Interviewer: The target is the pyocin activator protein PrtN from Pseudomonadota: MECTTLKTVFLLMAQYDARAVIPIEWVARDFFSHLTADNLVRKISAGAIALPLVRMEDSVRSAKGISLLDLAAYIDRRVEAARKECRQLTGQGGR

The starting nanobody, numbered sequentially along its chain, is: QVQLVQSGGGLVQAGGSLRLSCAASVRLSSPVLIGWYRQAPGKQRELVADIILGRYINYADSGKGRFTISRDNAKNTVYLQMNRLKPEDTAVYYCHAFQLGDDEYTAWGQGTQVTVSS

The two are predicted to dock like this:
């Protein structure tokens, strides 16, 4: 586990008032603003976005969410992949 | 399609200062990563500074203590203030934004030349 993962968890806890599960509509609004919440759910269910979907018990509306910890790990993976891609634009990966 | 439009840059004497600006063509509500890279001729493109989740700032060692990244949320603009410039800072500077998704949104600015004369 990296120090970056812990920092991302703390940042998300501050943003979401330490909720363990973030409503899918908030995740879409805040991190997938090019998608509707329904489209985000479909992409997660199809495996296109590697985030575990959490279903809320007995809710007819917005019964879905994302674990705060899983969101933090996902963000860290995607940020690191983006940083590696930027380094590789010059043709040299490791120094 | 989001485009990042850069401004600032140019020729400056060693010891001088410049501020680079990067504005999105549309509002970015919450970019996961936004920051600055630079590339000198014949060299690798390298990180200068970035902001994760709008809060966590990371600086490369080459500019630490001299460069400051900042953001104006109302203008959807990120800045790089560069002080005490050295000839080694001569490069093309690029702003970069990354947003999540399976069609991951990545945008690069057009680049701006910074030339520091001795």
């Amino acid at each position: 586990m990296e120090c970056t993962t812990l920092k991302t968890v703390f940042l998300l806890m501050a943003q979401y008032d330490a909720r363990a599960v973030i409503p899918i509509e908030w995740v879409a609004r805040d991190f997938f603003s090019h998608l509707t919440a329904d489209n985000l759910v479909r992409k997660i269910s199809a495996g296109a976005i590697a985030l575990p979907l959490v279903r809320m018990e007995d809710s007819v509306r917005s019964a879905k969410g994302i674990s705060l910890l899983d969101l933090a790990a996902y963000i860290d993976r995607r940020v690191e992949a983006a940083r590696k891609e930027c380094r590789q634009l010059t043709g040299q990966g490791g120094r | 399609q989001v485009q990042l439009v850069q401004s600032g840059g140019g020729l400056v004497q060693a010891g001088g200062s410049l501020r680079l600006s990067c504005a999105a063509s549309v509002r970015l509500s919450s970019p996961v990563l936004i920051g600055w890279y630079r590339q000198a001729p014949g060299k690798q493109r390298e990180l200068v500074a970035d902001i994760i989740l709008g809060r966590y700032i990371n600086y490369a060692d080459s500019g630490k203590g001299r460069f400051t990244i900042s953001r104006d949320n109302a203008k959807n603009t990120v800045y790089l203030q560069m002080n005490r410039l050295k000839p080694e800072d001569t490069a093309v500077y690029y702003c970069h934004a990354f947003q999540l998704g399976d069609d991951e949104y990545t945008a690069w600015g057009q680049g701006t030349q910074v030339t520091v004369s001795s």

Where does it sit?

Designer: Mostly on helices. Its CDR loops meet a greasy target patch around Leu11, Phe31 and Val79 and form salt bridges with target Lys43, Arg78 and Arg83. Its framework covers target Cys86, Leu89 and Thr90. Every structure and binding outcome here is predicted, not measured.

Interviewer: Take S29T with V32M in CDR1. Ser29 has no steady partner, and Val32 rests on target Phe31. How does this variant stack up?

Designer: Behind the starting design, our incumbent, and without a reliable predicted pose. Methionine may fit Phe31 poorly, but either mutation could be responsible.

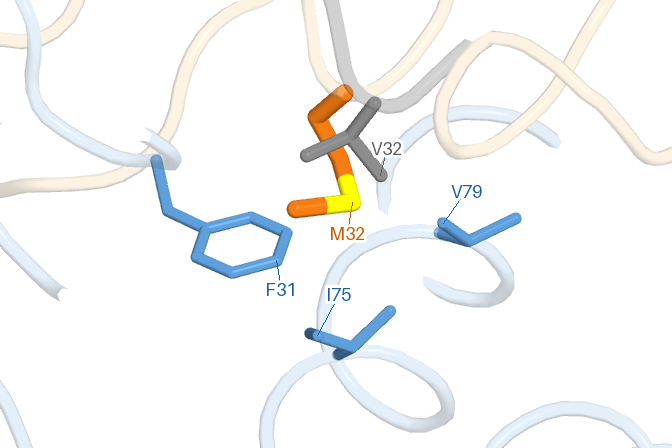
V32M near target Phe31, Ile75 and Val79, with the old side chain gray, the new one orange and target residues blue. The close-ups each come from a single predicted structure, whose polar contacts are dashed; the text goes by what most predictions agree on, which may be fewer bonds.

Interviewer: In CDR3, Gln99 hydrogen-bonds to target Phe31's backbone, and Gly101 grazes target Phe32, His34 and Tyr74. Is Q99Y with G101I neutral?

Designer: No, it's predicted to be detrimental, and its placement is uncertain. Two bulkier residues may distort the loop.

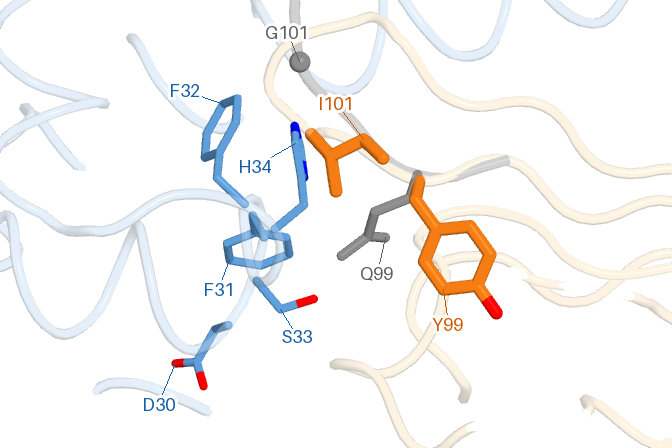
Q99Y and G101I, overlaid on the earlier pose, near target Phe31, Phe32 and His34.

Interviewer: CDR2's Leu53 touches target Leu11 and Phe31, while CDR3's Leu100 lies against target Phe31, Phe32, Tyr74 and Arg78. Could L53F with L100P cost some grip?

Designer: Yes, the modelled grip loosens, with no clear pose. Both hydrophobic contacts change at once, and proline also restricts the backbone.

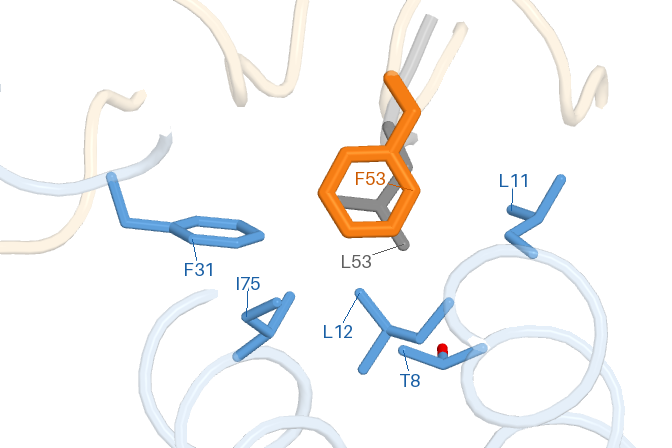
L53F near target Thr8, Leu11 and Phe31.

Interviewer: Asp50 in CDR2 forms the salt bridge with target Arg83. Is D50L worth synthesizing for tighter binding?

Designer: No, it's expected to bind worse, and no dependable pose emerges. Leucine is similar in size but uncharged, so the lost charge pairing probably matters.

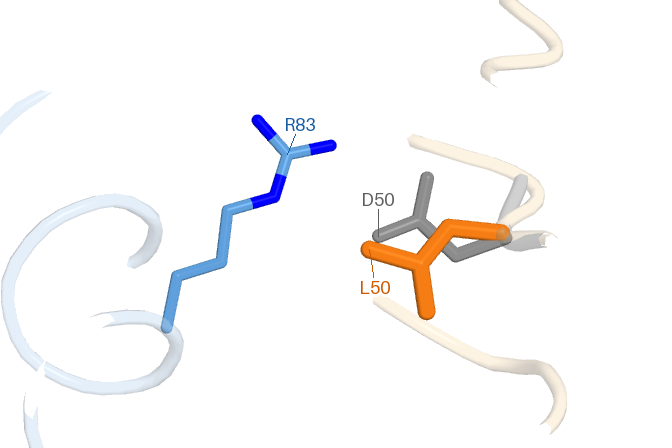
D50L, overlaid on the earlier pose, beside target Arg83.

Interviewer: CDR2's Asn58 brushes target Arg83, and CDR3's Phe98 leans on target Arg78 and Ala82. Does N58Y with F98Q make a stronger binder?

Designer: No, weaker by prediction, with its position unresolved. Glutamine may not replace the ring's broad nonpolar surface, though the tyrosine could also interfere.

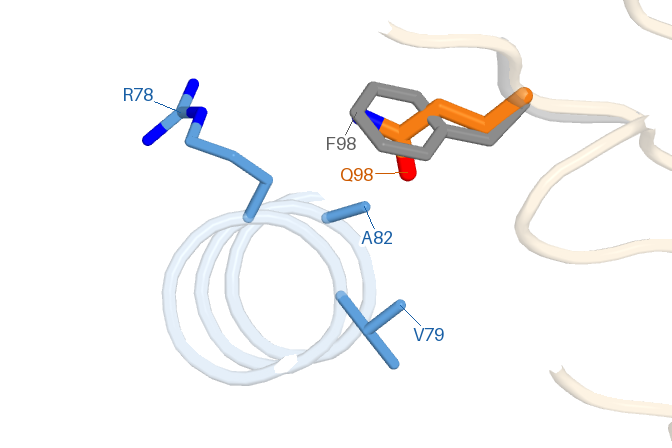
F98Q, overlaid on the earlier pose, near target Arg78, Val79 and Ala82.

Interviewer: Now L100N with D102H. Leu100 sits among the target's aromatics, and Asp102 pairs with target Lys43. Is this a gain-of-binding variant?

Designer: No, it loses predicted binding and lacks a trustworthy pose. Giving up a greasy side chain, a negative charge or both could explain that.

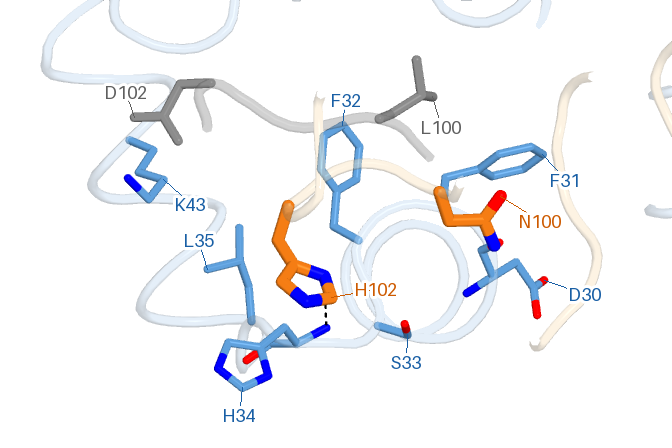
L100N and D102H near target Phe31, Phe32 and Lys43.

Interviewer: Neither CDR1's Pro31 nor CDR3's Thr106 steadily touches the target. Where does P31I with T106N stand against the incumbent?

Designer: Ahead in the predictions, so both mutations carry forward. Asn106 hydrogen-bonds to target Glu85, while Ile31 still has no steady partner. Binder Ile52 gains target Val79 and Arg83, and Leu53 gains target Thr8, though Gln99 loses its bond to target Phe31. The new hydrogen bond may help, but so might a CDR1 freed of proline.

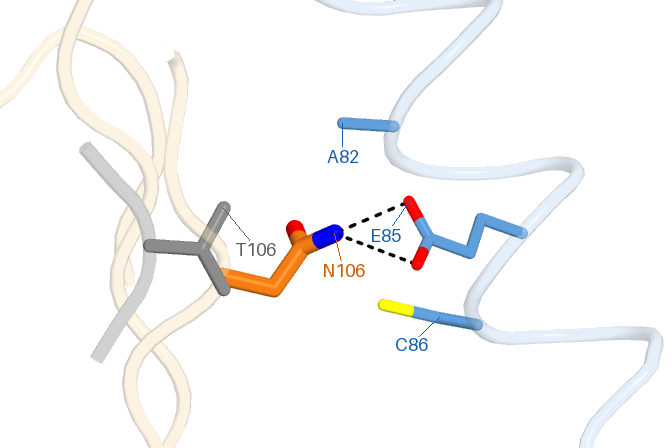
T106N near target Ala82, Glu85 and Cys86.

Interviewer: Ser30 in CDR1 just reaches target Asp30 and Ser33. Is S30N a neutral change?

Designer: Yes, about neutral as modelled, so the incumbent stays. Asn30 hydrogen-bonds to the backbone of target Arg29 and Asp30 and touches target Ser33. Those bonds may merely replace bonds to water.

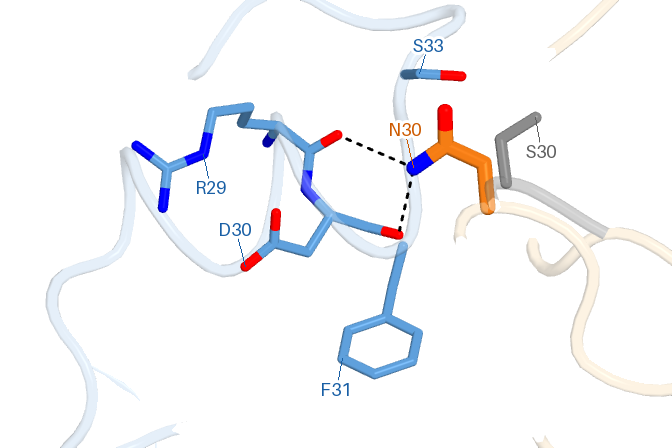
S30N near target Arg29, Asp30 and Ser33.

Interviewer: Leu53 now contacts target Thr8, Leu11, Phe31 and Ile75. Could L53F alone loosen the hold?

Designer: Yes, the predicted hold weakens and the pose becomes doubtful. The ring stays hydrophobic, so shape is the likelier problem.

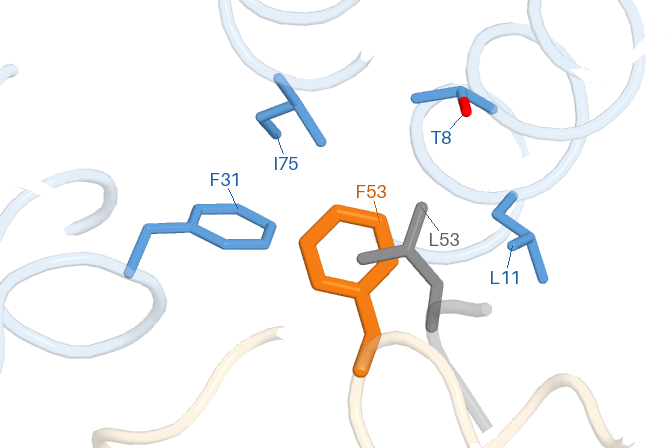
L53F among target Thr8, Leu11, Phe31 and Ile75.

Interviewer: Phe98 still covers target Arg78 and Ala82, and Gly101 skims target Phe32, His34 and Tyr74. Is F98I with G101I worth making?

Designer: No, it's expected to bind far worse, with no settled pose. Two beta-branched residues may strain CDR3, and the ring's packing surface is gone too.

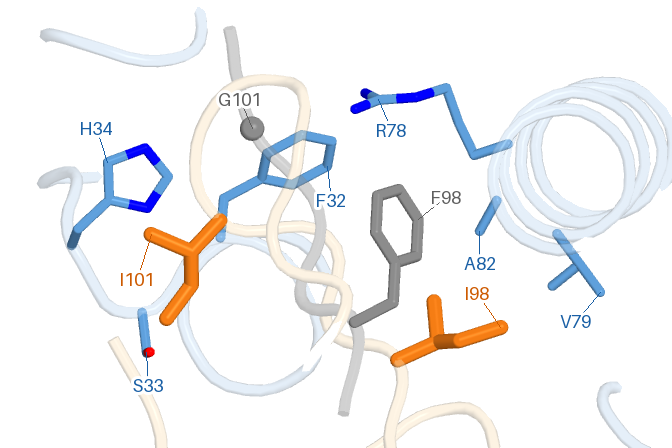
F98I and G101I near target Phe32, His34, Arg78 and Ala82.

Interviewer: CDR1's Leu33 lies against target Val79 and Arg83. Does L33I bind more strongly?

Designer: No, it's computed to be weaker. Ile33 keeps Val79 but loses Arg83. Binder Ile52 also leaves Arg83, and binder Val32 leaves target Phe31. Moving the branch toward the backbone seems to unsettle neighbouring packing.

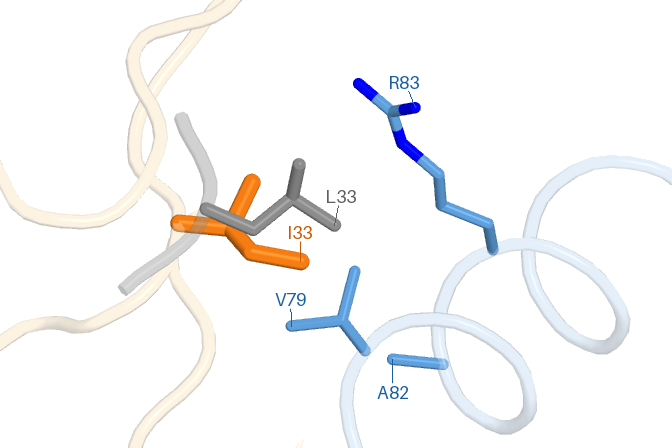
L33I near target Val79, Ala82 and Arg83.

Interviewer: F98I with L100F changes the ring on target Arg78 and Ala82 and the leucine on target Phe31, Phe32 and Tyr74. Does it gain binding?

Designer: No, predicted binding drops, and the placement is unreliable. Both residues remain greasy, which suggests that at least one position needs a particular shape.

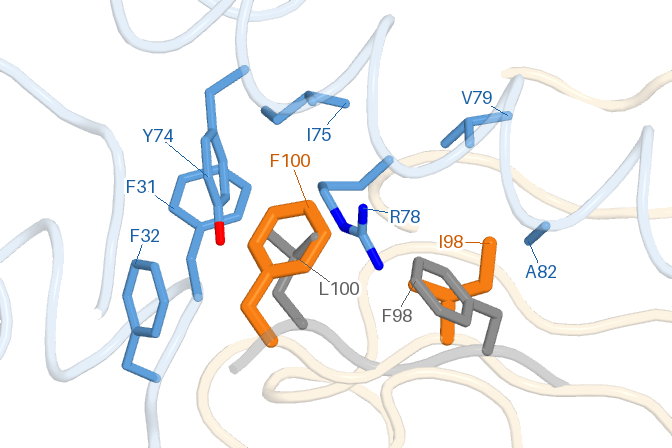
F98I and L100F near target Phe31, Tyr74, Arg78 and Ala82.

Interviewer: CDR2's Ile52 touches target Val79 and Arg83. CDR3's Glu104 forms a salt bridge with target Arg78 and hydrogen-bonds to target Tyr74. How does I52W with E104Y compare?

Designer: Far behind in the predictions, without a credible pose. Tyrosine cannot keep the salt bridge, and tryptophan may be too large. Their effects can't be separated.

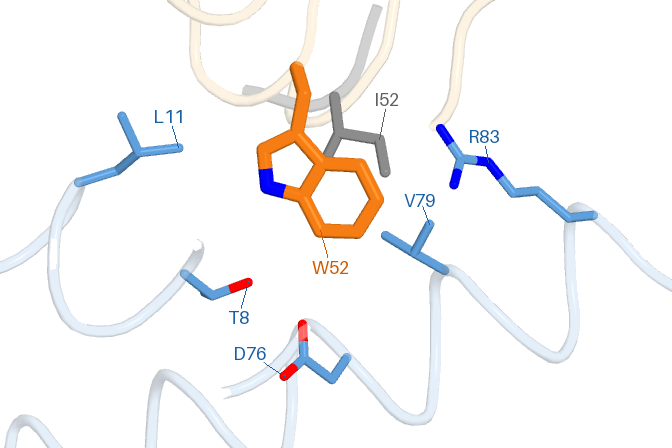
I52W near target Thr8, Leu11, Val79 and Arg83.

Interviewer: Is D50Y with L100K neutral? Asp50 pairs with target Arg83, and Leu100 occupies the target's aromatic patch.

Designer: No, it's predicted to be very detrimental, and the pose is uncertain. It removes the acid that appeared important in D50L and introduces a charge where burial is probably costly.

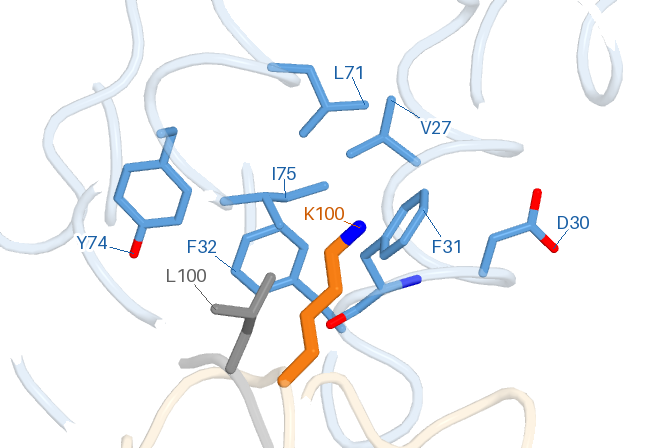
L100K, overlaid on the earlier pose, near target Phe31, Phe32, Tyr74 and Ile75.

Interviewer: Back to Ile52, on target Val79 and Arg83. Could I52F cost the binder some grip?

Designer: No, the modelled grip tightens greatly, making this the incumbent. Phe52 lies against target Lys7, Thr8, Leu11 and Ile75, and binder Phe98 gains target Val79. Binder Leu53 gives up Thr8 and Ile75, and Tyr56 gives up Leu11. The ring apparently fills the space between the target's helices better than those neighbours do.

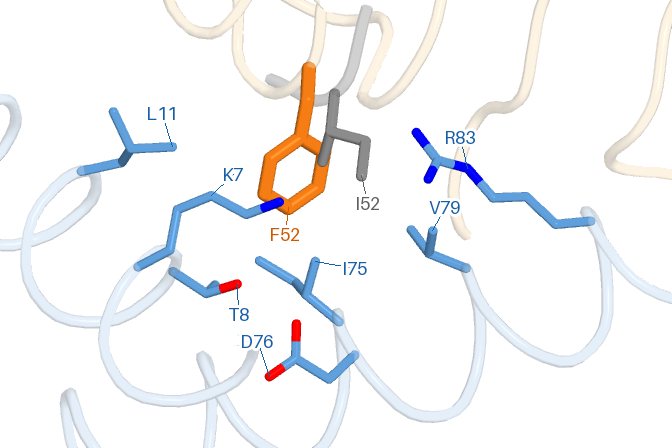
I52F near target Lys7, Thr8, Leu11 and Ile75.

Interviewer: Ser30 lightly touches target Asp30 and Ser33, and Gly101 lightly touches target Phe32, His34 and Arg78. Is S30N with G101N worth synthesizing?

Designer: Likely yes. Predicted binding improves, and both mutations are kept. Asn30 again bonds to the target backbone. Asn101 rests on target His34 and hydrogen-bonds to it, while its backbone bonds to target Arg78. Binder Asn106 gains a bond to target Ala82's backbone, and Gln99 loses one to target Ser33. Since S30N alone looks neutral, Asn101 is the likelier contributor, though that comparison predates I52F.

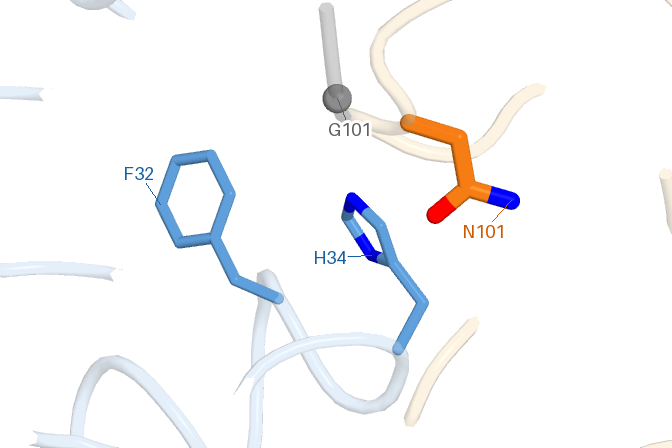
G101N near target Phe32 and His34.

Interviewer: Which design comes out best overall?

Designer: The one carrying S30N, P31I, I52F, G101N and T106N. It's predicted to bind far better than the start, with moderate confidence in its interface: QVQLVQSGGGLVQAGGSLRLSCAASVRLSNIVLIGWYRQAPGKQRELVADIFLGRYINYADSGKGRFTISRDNAKNTVYLQMNRLKPEDTAVYYCHAFQLNDDEYNAWGQGTQVTVSS

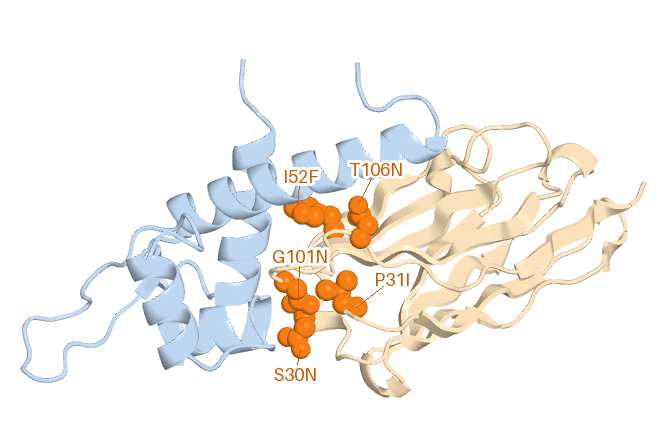
The final complex, with the target pale blue, the binder pale orange and side chains that differ from the start as orange spheres.

Interviewer: So what does this target want from a binder?

Designer: The predictions favor a closely fitted hydrophobic centre: binder Phe52 against target Thr8, Leu11 and Ile75, with leucines at binder positions 33 and 53. Phe98 and Leu100 also look worth keeping, although they change only in paired mutations. Binder Tyr37, His96 and Trp108 cover target Cys86 but are never varied.

Around that centre, they favor Asp50 facing target Arg83, probably Asp102 facing target Lys43, and asparagines at binder positions 101 and 106 reaching target His34 and Glu85. They argue against removing Asp50's charge, putting phenylalanine at 53 or isoleucine at 33, and, less certainly, placing isoleucine at 101 or polar residues at 98 and 100.